Client: The site on my target, a bacterial DUF1508 domain-containing protein, mixes exposed hydrophobic side chains with charged ones. How does a binder cover the first kind without stranding the second away from water?

The target sequence is: MAKFVVKKTSTGFKFDLKAGNGETIATSEVYSTEKSCLNGVESVKVNAPIANYEDLTEEPVKPAVNPKFEMYEDKAGEFRFRLKARNGEIIATSEGYKAKASCLNGIESVRKNAPVATMESVL

My starting minibinder, of 94 residues, is: MAKERLKKALERLIKKYGFEPEAKRLKRVFDIFFDLYEEGLAEEVLKFMESEERLRLLASAVAGKAEGVDEEYFERFKRFIREIAEEIRREAAQ

The predicted pose of the binder on its target:
């Protein structure tokens, strides 16, 4: 079963979304309060299944409106995604993927797992 | 087969409750939920639909209104969701 893992950091609170195999498929920014972090979890649960998709590596880029996953290429040449809420806030990000297809699979994994993921606190 | 019946029920209910403007986003969400149903996760999908907090976020997202939707809209949305949840329960009881 997929899960959100909410944890305290030195500067606040953050979550990871883990797939059923334990792989971290998305992470959050650091929130100043536990409540805002939990609101971020709920935002990912609702936005992931409905988000549009924008591939920033295309030329020309085909713009999409928020909420959306944005795919981009990092400085190391790896593919990453970020999930933006309706207001443009980045509510989840990925690690780097060597292949675009793997990054696309990561996006689809977030769409499917987030709505049904359980919650685990390690506070 | 159950997924196709559920998709037809979704289309009927979108029309019944007047959510044609939101149809594209609703179909995207429910395509995922119906896949999860077919994977044996009907209970998890139903739990999602029982959370008023999550339904308020979902209504805001499908309506495209970051500030949220008014209460008349949200009550209509909840009735719509309740009927789809019942369709899922009916299919799961087969």
């Amino acid at each position: 079963m997929a899960k959100f893992v909410v944890k305290k950091t030195s500067t606040g609170f953050k979550f990871d979304l883990k797939a059923g195999n334990g792989e971290t498929i998305a992470t959050s920014e650091v929130y100043s309060t536990e409540k805002s972090c939990l609101n971020g979890v709920e935002s990912v649960k609702v936005n992931a299944p409905i988000a549009n998709y924008e591939d920033l590596t295309e030329e020309p880029v085909k713009p999409a409106v928020n909420p959306k996953f944005e795919m981009y290429e990092d400085k190391a040449g790896e593919f990453r995604f970020r999930l933006k809420a309706r207001n443009g806030e980045i509510i989840a990000t990925s690690e780097g993927y060597k292949a675009k297809a793997s990054c696309l699979n990561g996006i689809e994994s977030v769409r499917k797992n987030a709505p049904v993921a359980t919650m685990e606190s390690v506070l | 087969m159950a997924k196709e019946r559920l998709k037809k029920a979704l289309e009927r209910l979108i029309k019944k409750y007047g959510f044609e403007p939101e149809a594209k986003r609703l179909k995207r969400v429910f395509d995922i939920f119906f896949d999860l149903y077919e994977e044996g996760l009907a209970e998890e999908v139903l739990k999602f639909m029982e959370s008023e907090e999550r339904l308020r976020l979902l209504a805001s997202a499908v309506a495209g209104k970051a500030e949220g939707v008014d209460e008349e809209y949200f009550e209509r949305f909840k009735r719509f969701i309740r009927e789809i949840a019942e369709e899922i329960r009916r299919e799961a009881a087969q």

Consultant: It approaches mainly with helices 2, 3 and 4, laying nonpolar side chains over the target's Val46, Pro49, Ile50, Pro115 and Val116 and placing charged ones around them. All the structures and effects discussed here come from computation, and none has been checked by experiment. Each candidate is compared with the parent sequence, meaning the best design up to that point.

Client: What happens with I32V, F33L and R54V together?

Consultant: Predicted binding is sharply reduced. In binder helix 2, Ile32 rests on target Pro49 and Arg111, and Phe33 on target Pro115. In helix 4, Arg54 forms a salt bridge with target Glu42 but also sits near the like-charged Lys45. The candidate has no reliable bound arrangement. Smaller side chains may leave gaps, though no single replacement can be blamed.

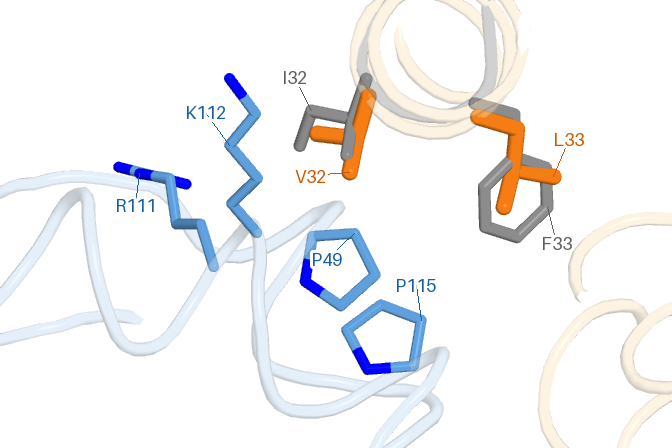
I32V and F33L are overlaid on the parent's pose, with old side chains gray, new ones orange, and target Pro49, Arg111, Lys112 and Pro115 blue. Here and below, any dashes link polar atoms that lie close in one sampled model; some don't hold up in repeat predictions, and the text doesn't count them.

Client: How about L36F, R54F and A61G?

Consultant: These are predicted to diminish binding greatly. Binder Leu36, in helix 2, lies against target Lys112 and Val116, while Ala61, in helix 4, meets target Ile50. The new contacts are too uncertain to describe. Rigid rings might fit poorly, and glycine might loosen the helix.

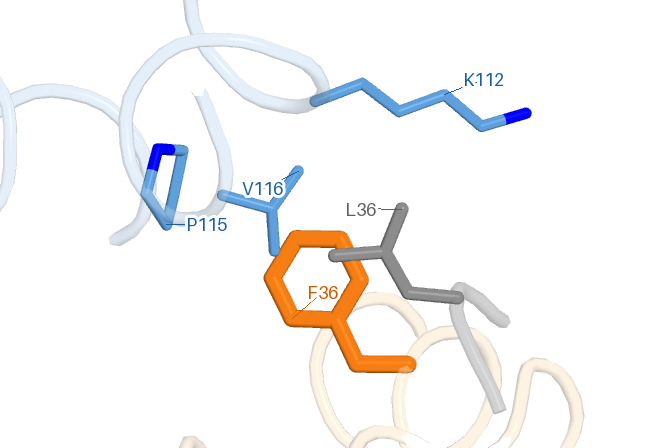
L36F is shown with target Lys112, Pro115 and Val116.

Client: And E53R with L58F, both in helix 4?

Consultant: Predicted binding is greatly improved, and this becomes the parent sequence. Binder Glu53 only grazes target Asn39, whereas Arg53 hydrogen-bonds to it. Binder Phe58 keeps leucine's contact with target Val46. Arginine's reach and the ring's broader surface could both contribute, but their effects cannot be separated here.

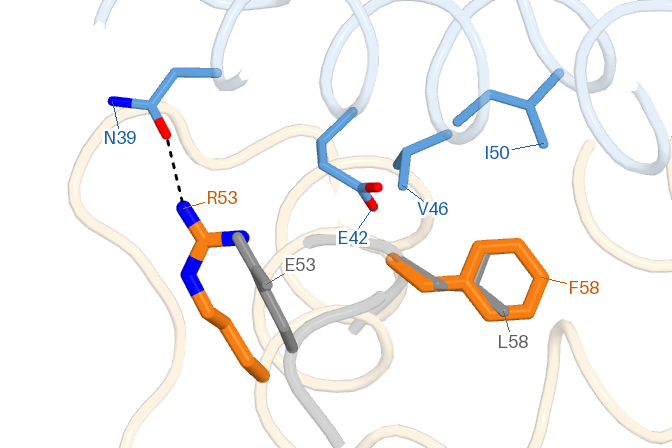
L58F and E53R appear beside target Asn39, Glu42, Val46 and Ile50.

Client: What do V29F, F48L and F58A do?

Consultant: They reduce predicted binding severely. In the parent sequence, Val29 of helix 2 touches target Pro49 and Ile50, Phe48 of helix 3 spans target Lys45, Val46 and Pro115, and Phe58 also covers Val46. The candidate cannot be placed with confidence. Removing both rings from Val46 while adding bulk at position 29 plausibly spoils the fit.

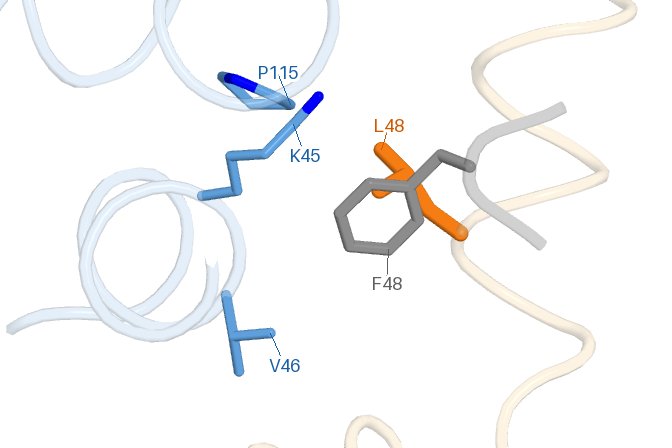
F48L is shown with target Lys45, Val46 and Pro115.

Client: What about V29A alone?

Consultant: That replacement is predicted to boost binding, and it is carried forward. Binder Ala29 keeps target Pro49 but gives up Ile50. Meanwhile binder Arg25 gains contact with Ile50, and binder Arg28 with Pro49. My inference is that a smaller side chain lets this stretch of helix 2 settle better, so its neighbors more than repay the lost contact.

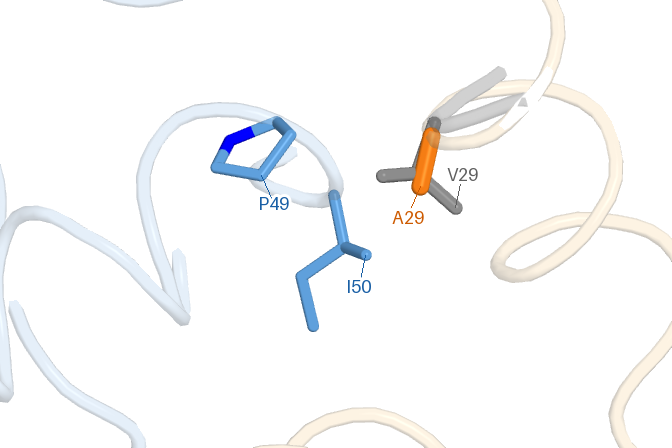
V29A appears beside target Pro49 and Ile50.

Client: Suppose the replacements are R25I, I32M and V45W.

Consultant: Predicted binding is much reduced. Beforehand, binder Arg25 leans on target Ile50, binder Ile32 sits among target Pro49, Arg111 and Lys112, and Val45 in binder helix 3 just brushes target Val116. No dependable complex emerges afterward. Methionine's flexibility or tryptophan's bulk could be costly, as could shortening residue 25.

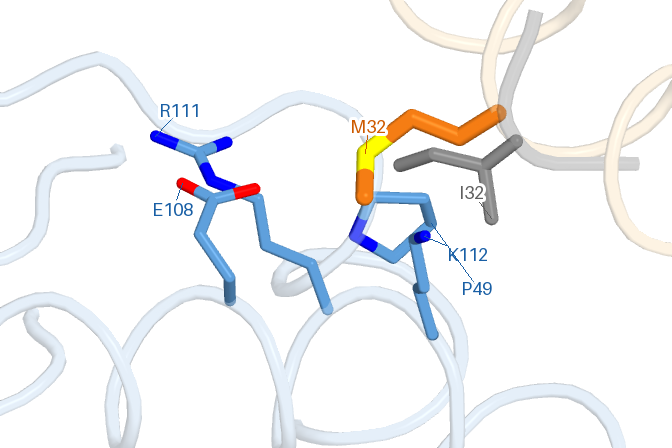
I32M is shown with target Pro49, Glu108, Arg111 and Lys112.

Client: How does K24E with A66P fare?

Consultant: Predicted binding is essentially unchanged, so the parent sequence stays. Binder position 24, in helix 2, makes no lasting target contact with either charge. At loop position 66, proline rests on target Arg86 just as alanine does, suggesting that the loop tolerates its constrained backbone.

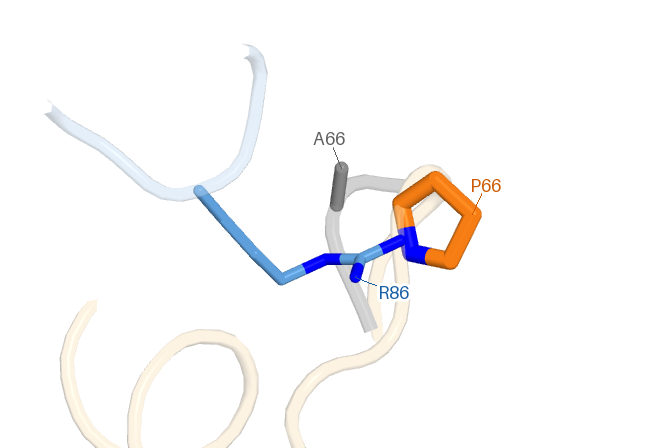
A66P appears beside target Arg86.

Client: And A29H with G64E?

Consultant: The pair is predicted to diminish binding drastically. Binder Ala29 sits against target Pro49, and the backbone of loop residue Gly64 hydrogen-bonds to target Arg86. The candidate's placement is unresolved. Histidine may crowd a spot where alanine outdoes valine, or the loop may need glycine's backbone freedom.

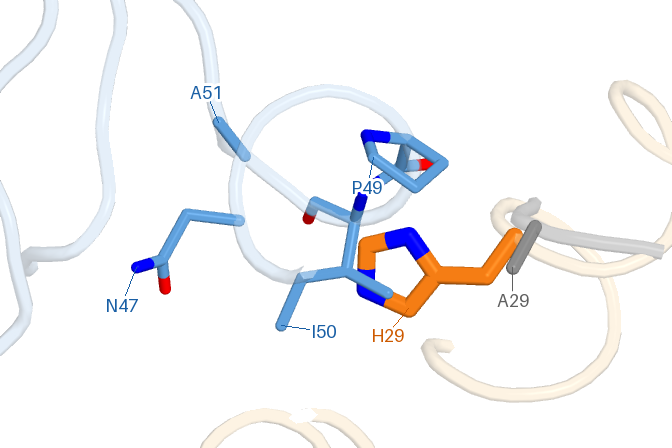
A29H is overlaid on the parent's pose, with target Asn47, Pro49, Ile50 and Ala51.

Client: What does L41M do in helix 3?

Consultant: It leaves predicted binding about the same and is not kept. Binder Leu41 hardly reaches target Met1, while Met41 lies against both Met1 and Val116 of the target. Extra contact need not bring a benefit, perhaps because holding a flexible side chain still has its own cost.

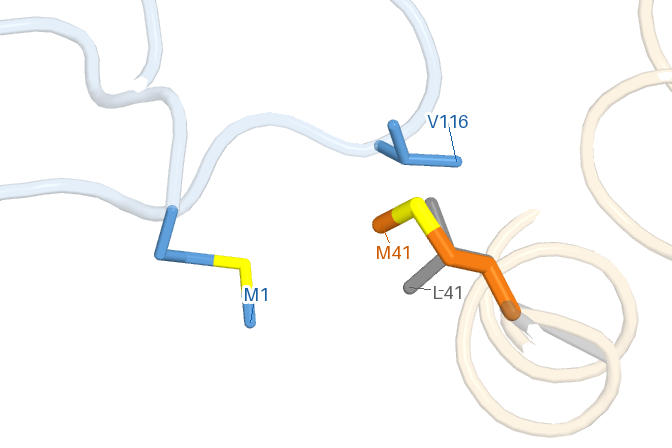
L41M is shown with target Met1 and Val116.

Client: What about I32L and A61L?

Consultant: Here predicted binding is heavily reduced. Binder Ile32 fits against target Pro49, Arg111 and Lys112, while binder Ala61 skims target Val46, Asn47 and Ile50. There is no trustworthy arrangement for the candidate. Leucine branches differently from isoleucine and is much larger than alanine, so either replacement could disturb the fit.

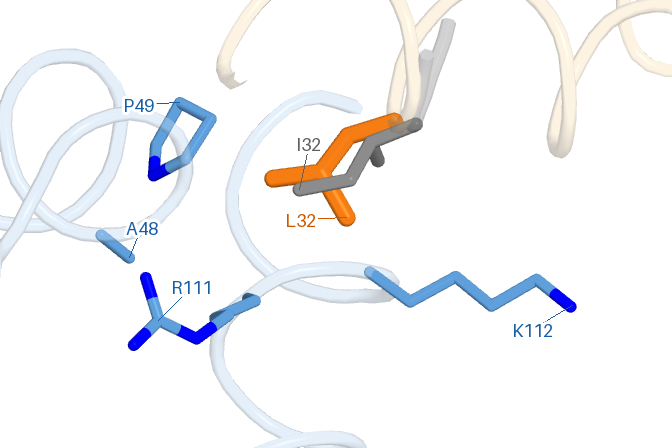
I32L is overlaid on the parent's pose, with target Ala48, Pro49, Arg111 and Lys112.

Client: And the combination E44W, F58M and A61L?

Consultant: It is predicted to diminish binding greatly. In binder helix 3, Trp44 touches target Met1 and Val116, as glutamate does. Binder residue 58 trades target Val46 for Ile50, and Leu61 now presses on target Val46, Asn47, Ile50, Pro67 and Arg86. However, binder Arg28 loses its contacts with target Pro49 and Ile50 and its hydrogen bond to the Ala51 backbone. Leu61 may act as a wedge, which would fit both candidates containing it, though neither isolates it.

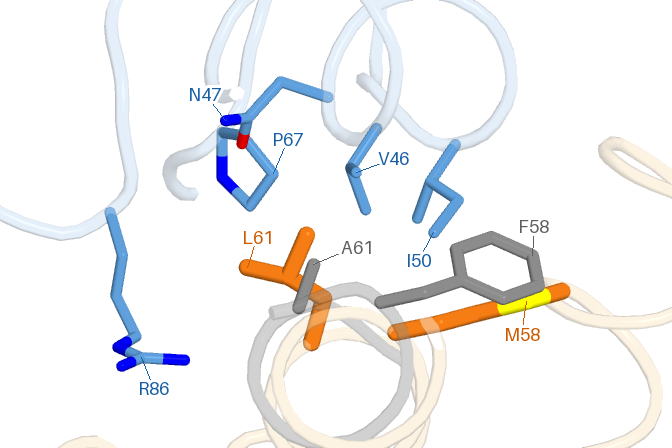
A61L and F58M appear with target Val46, Asn47, Ile50, Pro67 and Arg86.

Client: How do K24E, Y37V and R54L turn out?

Consultant: Predicted binding is improved, and all three enter the parent sequence. Binder positions 24 and 37, in helix 2, have no persistent target contact before or after. Binder Arg54 touches target Val46 and pairs with Glu42, but lies near the positive Lys45. Leu54 instead rests against Glu42 and Lys45. Binder Arg53 takes over the salt bridge and binder Leu57 also gains Glu42, although binder Arg28 loses Pro49.

Relieving repulsion while preserving a charge pair is a plausible explanation. Still, R54L is not isolated, and the candidates with valine or phenylalanine there do poorly alongside other replacements.

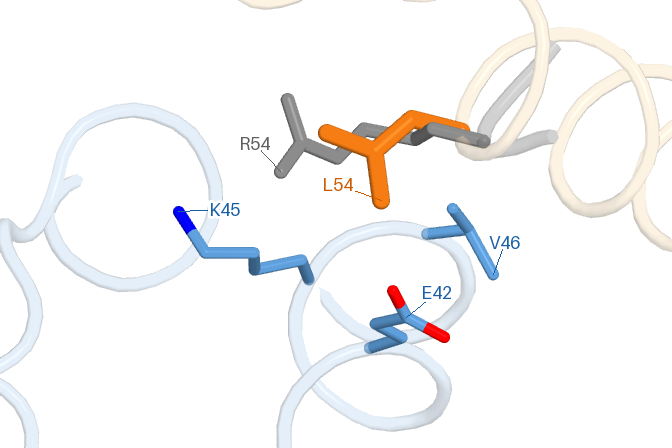
R54L is shown with target Glu42, Lys45 and Val46.

Client: What follows from F33H and R53K?

Consultant: Predicted binding is strongly reduced. Binder Lys53 preserves arginine's hydrogen bond to target Asn39 and salt bridge to Glu42. But where binder Phe33 covers target Pro49 and Pro115, His33 only grazes Pro115. Binder Arg25 also loses target Ile50, and binder Arg28 loses its bond to the Ala51 backbone while moving away from target Arg111. The smaller, more polar histidine seems the likelier cause.

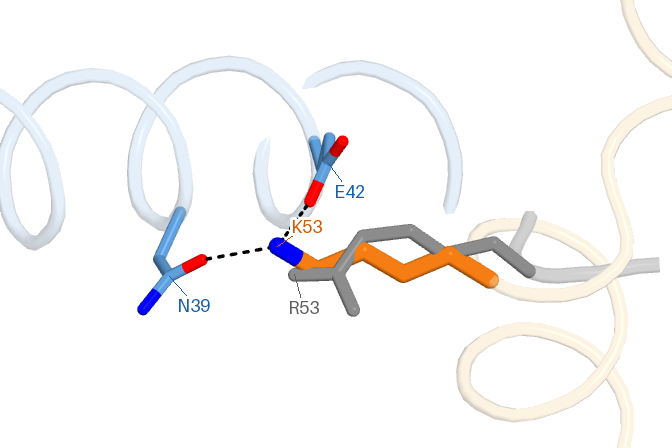
R53K appears beside target Asn39 and Glu42.

Client: What about E24P?

Consultant: Predicted binding is effectively unchanged, and the parent sequence keeps Glu24. Neither side chain steadily engages the target. Proline often disrupts helices, and the contacts do not explain why it is tolerated here.

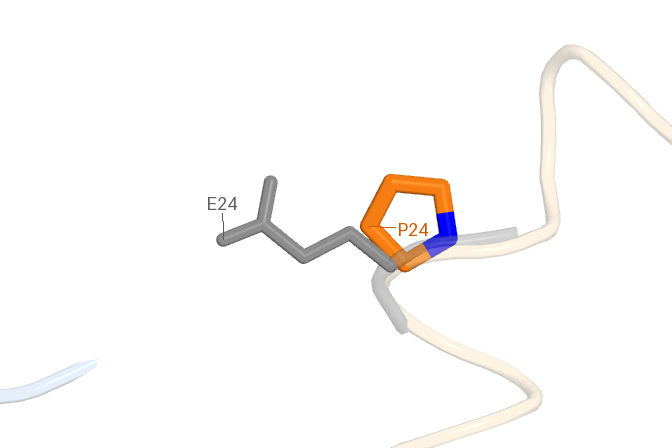
E24P is shown with no target residue near enough to draw.

Client: And F33N alone?

Consultant: It is predicted to diminish binding severely. Binder Phe33 bridges target Pro49 and Pro115, and with asparagine no convincing complex forms. This candidate isolates position 33. Aromatic faces stack well against proline rings, and a short polar amide probably cannot substitute, which agrees with the histidine result.

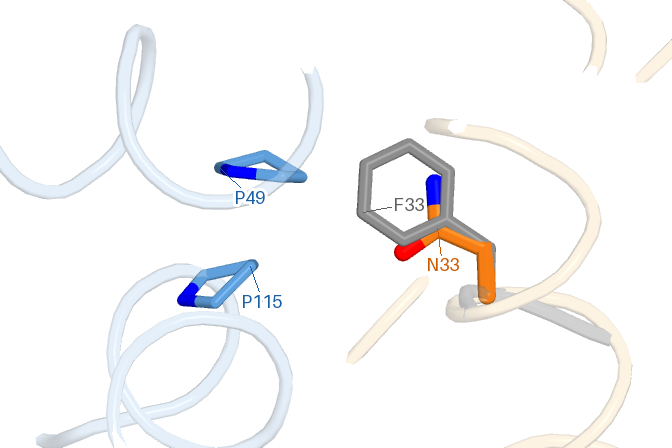
F33N appears with target Pro49 and Pro115.

Client: What do R28Y, F48L and L57F give?

Consultant: Much reduced predicted binding. Binder Arg28, in helix 2, hydrogen-bonds to target Asn52 and the backbone of Ile50 and Ala51. Binder Phe48 covers target Lys45, Val46 and Pro115, and Leu57, in helix 4, meets target Glu42 and Val46. The candidate's contacts are uncertain. Tyrosine is unlikely to reproduce arginine's hydrogen bonds, but the other replacements may matter too.

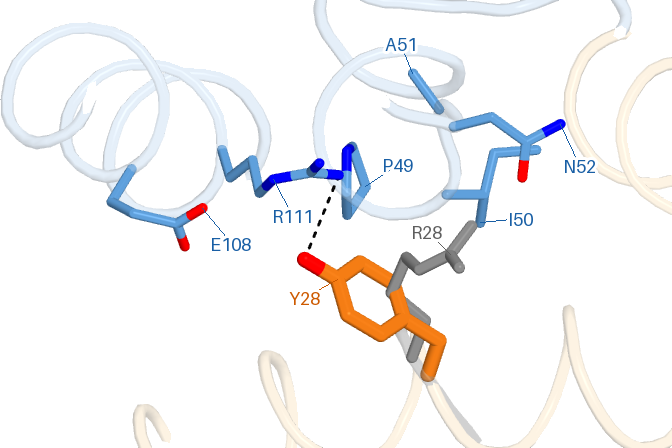
R28Y is shown with target Pro49, Ile50, Ala51, Asn52, Glu108 and Arg111.

Client: Which design is best overall?

Consultant: The one carrying K24E, V29A, Y37V, E53R, R54L and L58F. Its predicted binding is greatly improved over the start, and its interface is modelled with confidence.

Its sequence is: MAKERLKKALERLIKKYGFEPEAERLKRAFDIFFDLVEEGLAEEVLKFMESERLLRLFASAVAGKAEGVDEEYFERFKRFIREIAEEIRREAAQ

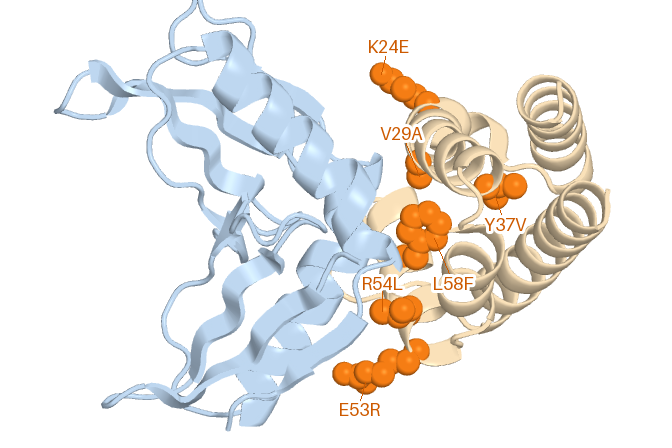
The whole final complex has the target in pale blue and the binder in pale orange, with side chains that differ from the start as orange spheres.

Client: So what does this target want from a binder?

Consultant: The predictions favor a closely fitted hydrophobic center. The clearest evidence is for binder Phe33 across target Pro49 and Pro115, with a small alanine at binder position 29. Binder Ile32 and Leu36 extend that surface toward target Lys112, while binder Phe48, Leu57 and Phe58 surround target Val46, although their individual contributions are not isolated.

Around that center, they favor matched polar partners: binder Arg28 for the target backbone at Ile50 and Ala51, binder Glu39 for Lys112, binder Arg53 for Asn39 and Glu42, and the binder's Gly64 backbone for Arg86. An uncharged leucine at binder position 54 appears to suit the spot beside target Lys45.

They disfavor polar replacements at binder position 33 and, less certainly, bulk at 29 or 61, reshaping Ile32, and removing the rings at 48 and 58. Added contact looks worthwhile only when the surrounding fit survives.